# Fitting an antibody to an acidic face of dodecin

This site on a bacterial dodecin domain-containing protein poses a mixed chemical problem. Glutamates crowd a helix and the neighboring strands, interspersed with hydrophobic and basic side chains. A binder has to cover the nonpolar surface while compensating the charges it shields from water.

Target sequence: MSIAKVIEILAEGETIEEAFENAVAEASQTVDSIQSVWMKDIQAKVEDEEIQFYRVTAKVTFAINKS

Starting antibody Fv: VH: QITLKESGPTLVKPTQTLTLTCSFSGFSLSTGAGYVGWIRQPPGKALEWLALITRSDKEYHTTSLKTRLTISKDTSKNQVVLTMTNMDPVDTATYYCARSGTGQVASLFVMAIWGQGTTVTVSS VL: ELVLTQPPSVSAAPGQKVTISCSGSSSNTDLDDVSWYQQLPGTAPKLLIYDNNKRPSGIPDRFSGSKSGTSATLGITGLQTGDEADYYCGTRDLKLKTLVFGGGTELTVL

Predicted complex (target, then binder):
């Protein structure tokens, strides 16, 4: 029987896809058995009317095995 | 537990190229996020950021040293390498590698986990 | 190019509160997210605060951070002799995409 838990990861990238992938990769350092990643929030960091970075807050769902 | 360790020469002559290696334990560069940066600190002086390499191999460098710095990853050895050309006595410092990310953040420009540093002296 | 200015030194007695400021060189540009680092004598820096006011796991809540426009502040309450260290603020120069550290502040606990 598995129990799912959620952690939040703050990540950035020059594209939304990069930021999202970075969140998943960072979570993989911390937990095993990642089931899903949900983007809670997206922010753009802007300078001189140009987007410089995207910041995401991602919720990562992972499984914990119970025996 | 993630740990970082700097290695390389402790003495370099002026004009030579410095090559420093940051070795990782407790995570893999091939699968992990791990934006890795290099920071130096001259004796008795402030921290100076040098460079950062991202998960996708994008590089950022401090503007004053941009033409002298190269940062790269060797995922087969689980290492990040900093190369700095044309060394000068003013480059004498302790050099640190550091990794972004605390398990809840993978910010590009936040150094969460640091190595112990390696002291490099540039002298004839 | 962004420069971060910190007081060279601050001091306070054990048990007291101290604040350390970090000011950006441009009055017209807000600072990007600020981090704070502690460097105990003879050791590597340690992250104390990230994202302006967040503490990594293991950092006691007597360390706090805030940011307002072009400046940021590190607060330390319940000052202990073990807090004697150099403290650095850091932020991103968003235009140049570089990391910038302040000049550092030496905290003395008298």
């Amino acid at each position: 029987m598995s129990i799912a838990k959620v952690i939040e990861i703050l990540a950035e990238g020059e594209t939304i896809e990069e930021a999202f992938e970075n969140a998943v990769a960072e979570a993989s350092q911390t937990v095993d058995s990642i089931q899903s990643v949900w983007m809670k929030d997206i922010q753009a960091k802007v300078e001189d009317e140009e987007i410089q970075f995207y910041r995401v807050t991602a919720k990562v769902t992972f499984a914990i095995n119970k025996s | 537990q993630i740990t970082l360790k700097e290695s390389g020469p402790t003495l370099v002559k002026p004009t030579q190229t410095l090559t420093l290696t940051c070795s990782f334990s407790g995570f893999s560069l091939s699968t992990g996020a791990g934006y890795v940066g290099w920071i130096r600190q001259p004796p008795g002086k402030a921290l100076e950021w040098l460079a950062l390499i991202t998960r996708s191999d994008k590089e950022y460098h401090t503007t004053s040293l941009k033409t002298r710095l190269t940062i790269s990853k060797d995922t087969s050895k689980n290492q990040v390498v900093l190369t700095m050309t044309n060394m000068d006595p003013v480059d004498t410092a302790t050099y640190y590698c550091a990794r972004s990310g605390t398990g809840q953040v993978a910010s590009l420009f936040v150094m969460a986990i640091w190595g112990q540093g390696t002291t490099v002296t540039v002298s004839s | 190019e962004l420069v971060l200015t910190q007081p060279p030194s601050v001091s306070a007695a054990p048990g007291q509160k101290v604040t350390i400021s970090c000011s950006g060189s441009s009055s017209n540009t807000d600072l990007d997210d600020v981090s704070w680092y502690q460097q105990l004598p003879g050791t590597a820096p340690k992250l104390l605060i990230y994202d302006n006011n967040k503490r990594p796991s293991g950092i006691p809540d007597r360390f706090s951070g805030s940011k307002s426009g072009t400046s940021a502040t590190l607060g330390i309450t319940g000052l202990q002799t073990g807090d004697e260290a150099d403290y650095y603020c850091g932020t991103r120069d968003l235009k140049l995409k570089t990391l910038v550290f302040g000049g550092g502040t030496e905290l003395t606990v008298l």

Every structure and effect here comes from a computer model's assessment of the interface, not from measurement. Antibody residues are marked heavy or light and numbered sequentially along each chain. Each mutant is built on and compared with the baseline, the best design so far.

## Around target E12, E14 and F53

Before I order heavy F109R, does it hurt binding?

Prediction: Yes, binding suffers badly. In CDR-H3, the phenylalanine rests against target F53. Arginine trades that contact for a salt bridge with target E12 and brings its positive charge near target R55. The new bridge probably cannot repay the lost aromatic packing and added repulsion.

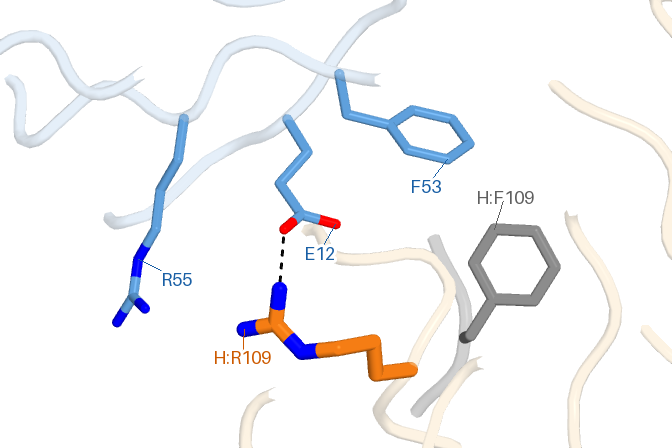
Heavy F109R is shown with the old side chain in gray, the new one in orange, and target E12, F53 and R55 in blue. Throughout, dashed lines are the polar contacts of just the one model drawn; the text counts only contacts that most of the models share.

Would ordering heavy K58N/Y60E give me a better binder?

Prediction: No, a worse one. In CDR-H2, heavy K58 forms a salt bridge with target E14, while heavy Y60 hydrogen-bonds to that glutamate and touches target F53. The asparagine hardly reaches target E14, and the new glutamate sets acid beside acid. Light K97 also loses its bridge to target E14. Poorer charge matching is a plausible cause, though neither mutation is tested alone.

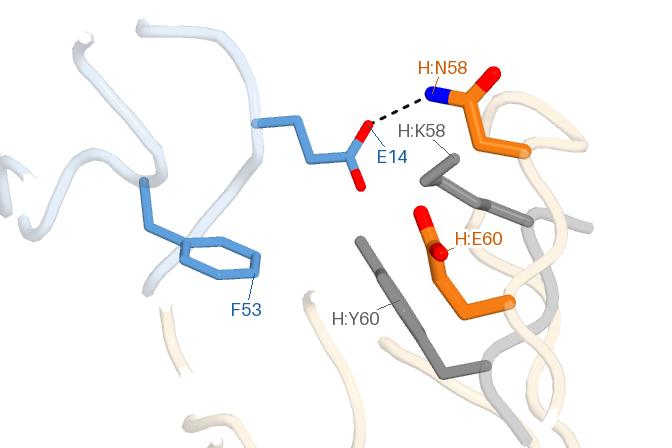
Heavy K58N/Y60E is shown beside target E14 and F53.

Can I order light R92Y without worrying about losing binding?

Prediction: No, binding likely drops sharply. This CDR-L3 arginine pairs with target E12 and lies against target F53. Tyrosine keeps only the packing, and heavy Y60 and F109 lose their own contacts with target F53. The arginine may both balance a charge and organize its neighbors.

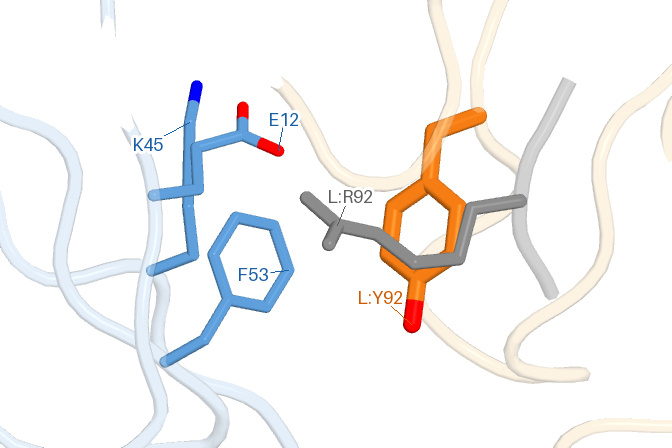
Light R92Y is shown with target E12, K45 and F53.

If light L94W goes on my order sheet, does binding suffer?

Prediction: Yes, severely. The CDR-L3 leucine fits among target K45, E47, Q52 and F53. Tryptophan retains only target K45 and F53, and heavy Y60 and F109 again come away from target F53. The larger ring seems to disrupt a close fit.

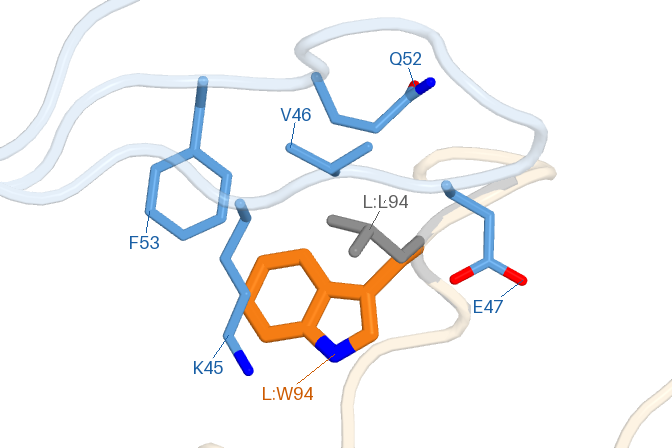
Light L94W is shown among target K45, E47, Q52 and F53.

Would heavy V105A/light L94S improve on the binder I have?

Prediction: No, it gives a much worse binder. In CDR-H3, alanine settles against target L10, which valine only grazes. The light-chain serine keeps target K45 and Q52 but gives up target E47 and F53. Losing the leucine's nonpolar surface could explain the decline, but the two effects cannot be separated.

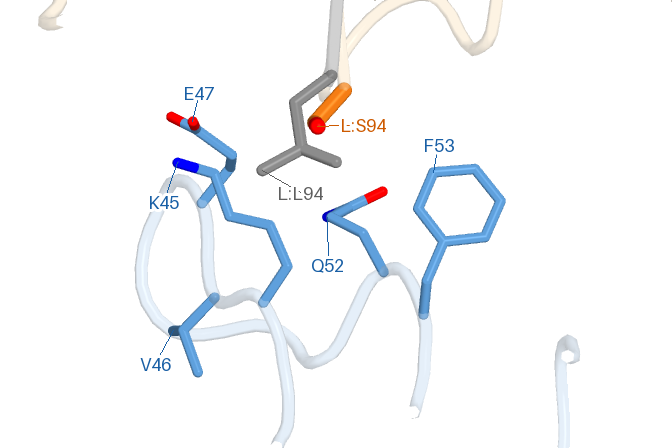
Light L94S is shown among target K45, E47, Q52 and F53.

## The helix and nearby strands and loops

Is heavy R55L safe to order without losing binding?

Prediction: No, binding likely drops. The CDR-H2 arginine lies against target A25 on the helix, whereas leucine only brushes target N22 and A25. Reach may matter more here than hydrophobicity.

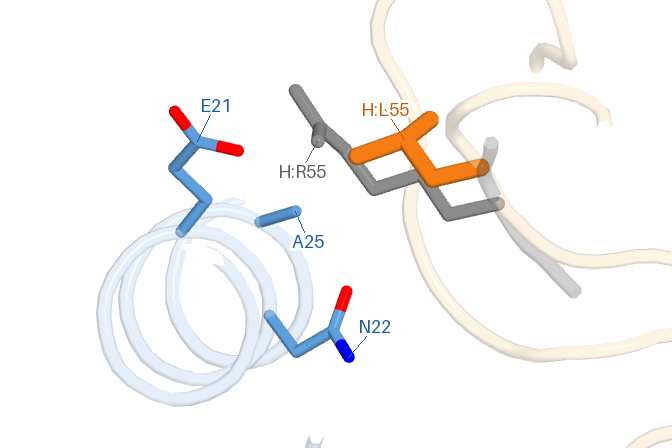
Heavy R55L is shown near target E21, N22 and A25.

Before I order heavy S107D/light K95Q, does it hurt binding?

Prediction: Yes, binding suffers. Serine and aspartate at heavy 107 both make only glancing contact with target E12. In CDR-L3, glutamine replaces lysine's salt bridge to target D48 with a hydrogen bond. Both mutations make the antibody more negative, which probably suits this acidic surface poorly.

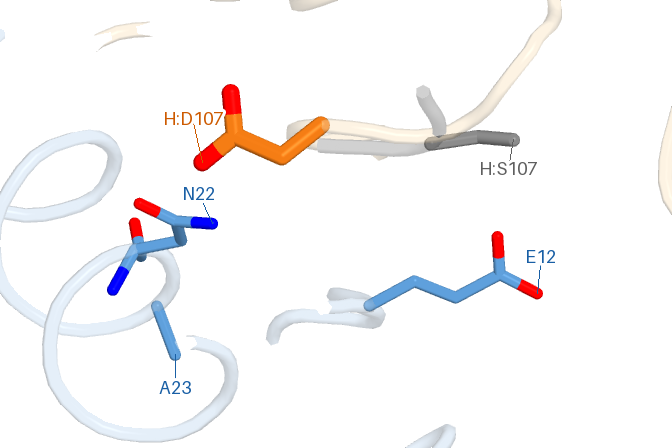
Heavy S107D is shown with target E12, N22 and A23.

Would ordering heavy Y35T/S107Y give me a better binder?

Prediction: Yes, a better binder, which replaces the starting design as the baseline. In CDR-H1, heavy Y35 hydrogen-bonds to target N22 and the backbone of target E12, while threonine makes no lasting contact. The new CDR-H3 tyrosine, however, covers target L10, A11 and R55, where serine merely skims target E12. Heavy A106 also gains a backbone hydrogen bond with target E12, although light L94 leaves target Q52. The gains appear to outweigh the losses, but this result belongs to the pair.

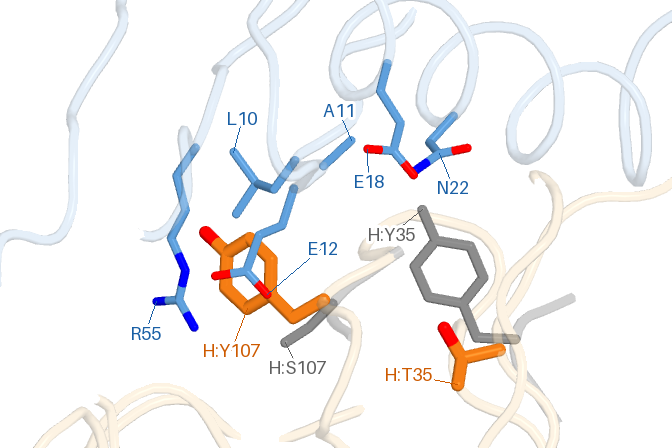
Heavy Y35T/S107Y is shown with target L10, A11, E12, N22 and R55.

Can I add heavy A33Y without worrying about binding?

Prediction: Yes, binding should improve, and the mutation joins the baseline. The CDR-H1 alanine touches target A25 and E26. Tyrosine keeps both and extends to target N22, while the backbone of heavy G26 gains a hydrogen bond to target Q29. The broad ring probably helps by covering more of the helix.

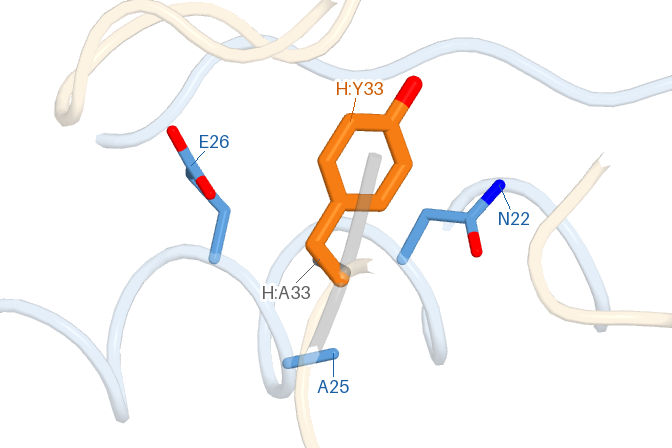
Heavy A33Y is shown against target N22, A25 and E26.

## CDR-H3 along target L10 and E26

Before heavy Q104E/A106P goes on the order sheet, does it hurt binding?

Prediction: Yes, binding suffers greatly. Heavy Q104 pairs backbone to backbone with target L10, and heavy A106 does so with target L10 and E12. These bonds all disappear, leaving the proline resting on target L10 and the glutamate without a stable partner. Heavy R99 and R55 also lose salt bridges to target E26 and E21, respectively. Proline lacks a backbone NH and could break the strand pairing, though the added acid may contribute.

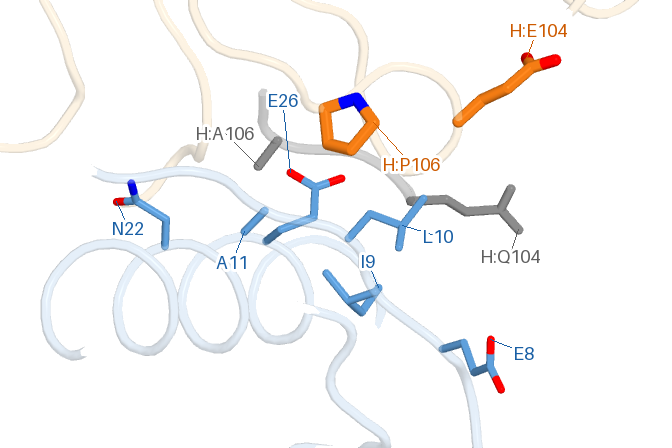
Heavy Q104E/A106P is shown with target I9, L10, A11 and E26.

Would heavy Y60H/Y107S bind better than my baseline?

Prediction: No, far worse. Histidine preserves the hydrogen bond to target E14 but loses the packing against target F53. Serine gives up tyrosine's coverage of target L10, A11 and R55, and the bridge from heavy R55 to target E21 also goes. Thinning two packing patches at once may explain the large drop.

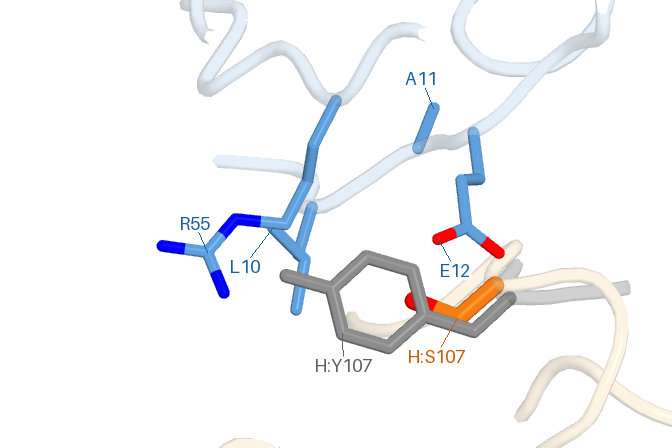
Heavy Y107S is shown with target L10, A11, E12 and R55.

Can I order heavy G101R and count on keeping binding?

Prediction: No, binding likely falls steeply. Glycine scarcely meets target E26, whereas arginine forms a salt bridge with it and hydrogen-bonds to its backbone and to target T30. Yet heavy Y33 loses target N22 and A25, and heavy G26 loses target Q29. The long side chain seems to gain its contacts by displacing CDR-H1.

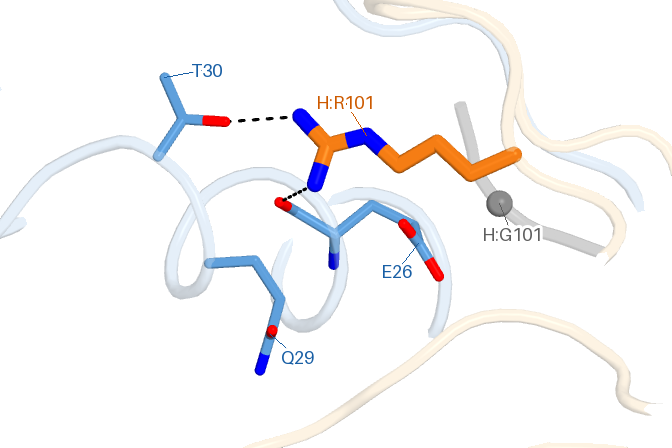
Heavy G101R is shown near target E26, Q29 and T30.

If I order heavy Y107S alone, does it hurt binding?

Prediction: Yes, binding weakens. Packing against target L10, A11 and R55 dwindles to faint contact with target L10 and E12. This isolates a contribution from the tyrosine in this baseline. The decline is smaller than with heavy Y60H/Y107S, suggesting that the histidine carries its own cost.

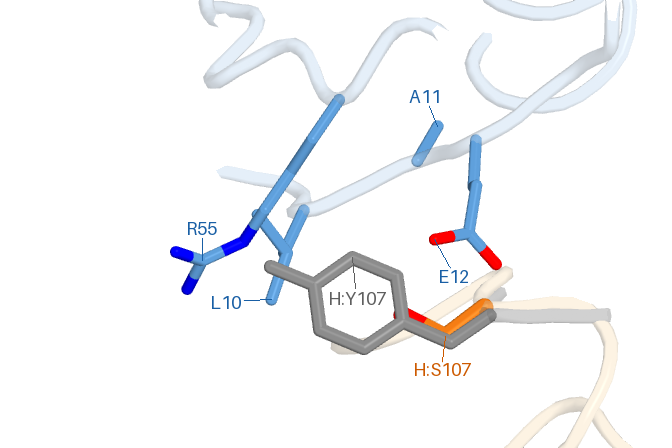
Heavy Y107S is shown beside target L10, A11, E12 and R55.

Would ordering heavy Y107N give me a better binder?

Prediction: No, a worse one. Asparagine lies against target E12 but abandons the tyrosine's contacts with target L10, A11 and R55. Like serine, it is probably too small and polar to replace the ring.

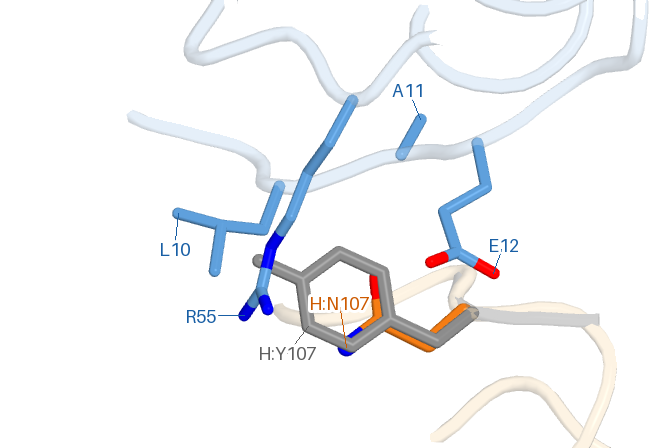
Heavy Y107N is shown with target L10, A11, E12 and R55.

Can I order heavy G101F without risking binding?

Prediction: No, binding likely drops. Phenylalanine packs against target I9 and E26, well beyond glycine's slight contact. As with arginine, though, heavy Y33 loses target N22 and A25, and heavy G26 loses target Q29. Shared losses from such different side chains point to bulk as the problem.

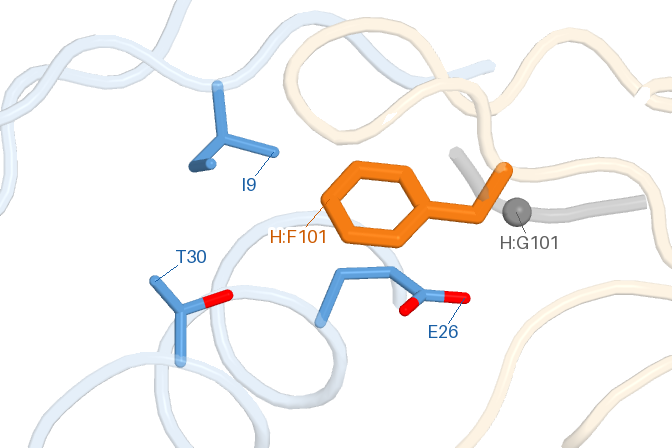
Heavy G101F is shown near target I9, E26 and T30.

## The whole interface

The best design carries heavy A33Y/Y35T/S107Y. It is predicted to bind far better than the start, with a confidently modelled interface.

Final sequence: VH: QITLKESGPTLVKPTQTLTLTCSFSGFSLSTGYGTVGWIRQPPGKALEWLALITRSDKEYHTTSLKTRLTISKDTSKNQVVLTMTNMDPVDTATYYCARSGTGQVAYLFVMAIWGQGTTVTVSS VL: ELVLTQPPSVSAAPGQKVTISCSGSSSNTDLDDVSWYQQLPGTAPKLLIYDNNKRPSGIPDRFSGSKSGTSATLGITGLQTGDEADYYCGTRDLKLKTLVFGGGTELTVL

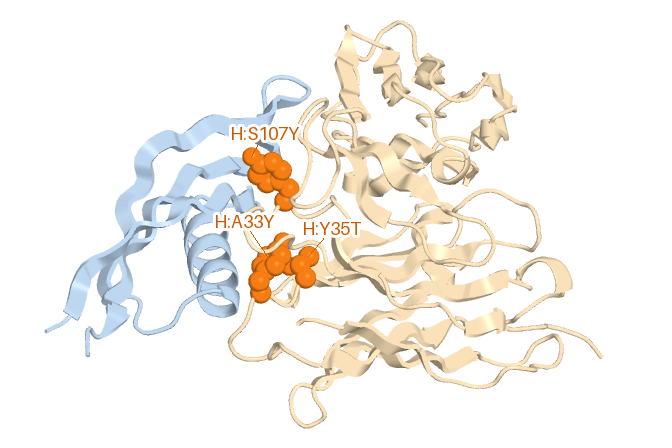
The final complex is shown with the target in pale blue, the antibody in pale orange, and the side chains changed by heavy A33Y/Y35T/S107Y as orange spheres.

The predictions favor a CDR-H3 backbone that pairs with target L10 and E12 through heavy Q104 and A106, supported by tyrosines at heavy 107 on the strand and heavy 33 on the helix. Around target F53, they prefer aromatic rings at heavy 60 and 109, leucine at light 94, and arginine at light 92, which also pairs with target E12.

Complementary charges complete the modelled interface. Heavy R55, K58 and R99 and light K95 and K97 meet target acids, while light D32, D33 and D51 meet the basic patch of target K45 and R55. The predictions argue against adding acid near the target's glutamates, putting proline in the paired backbone, shrinking the contact tyrosines, or adding bulk at heavy 101 or light 94.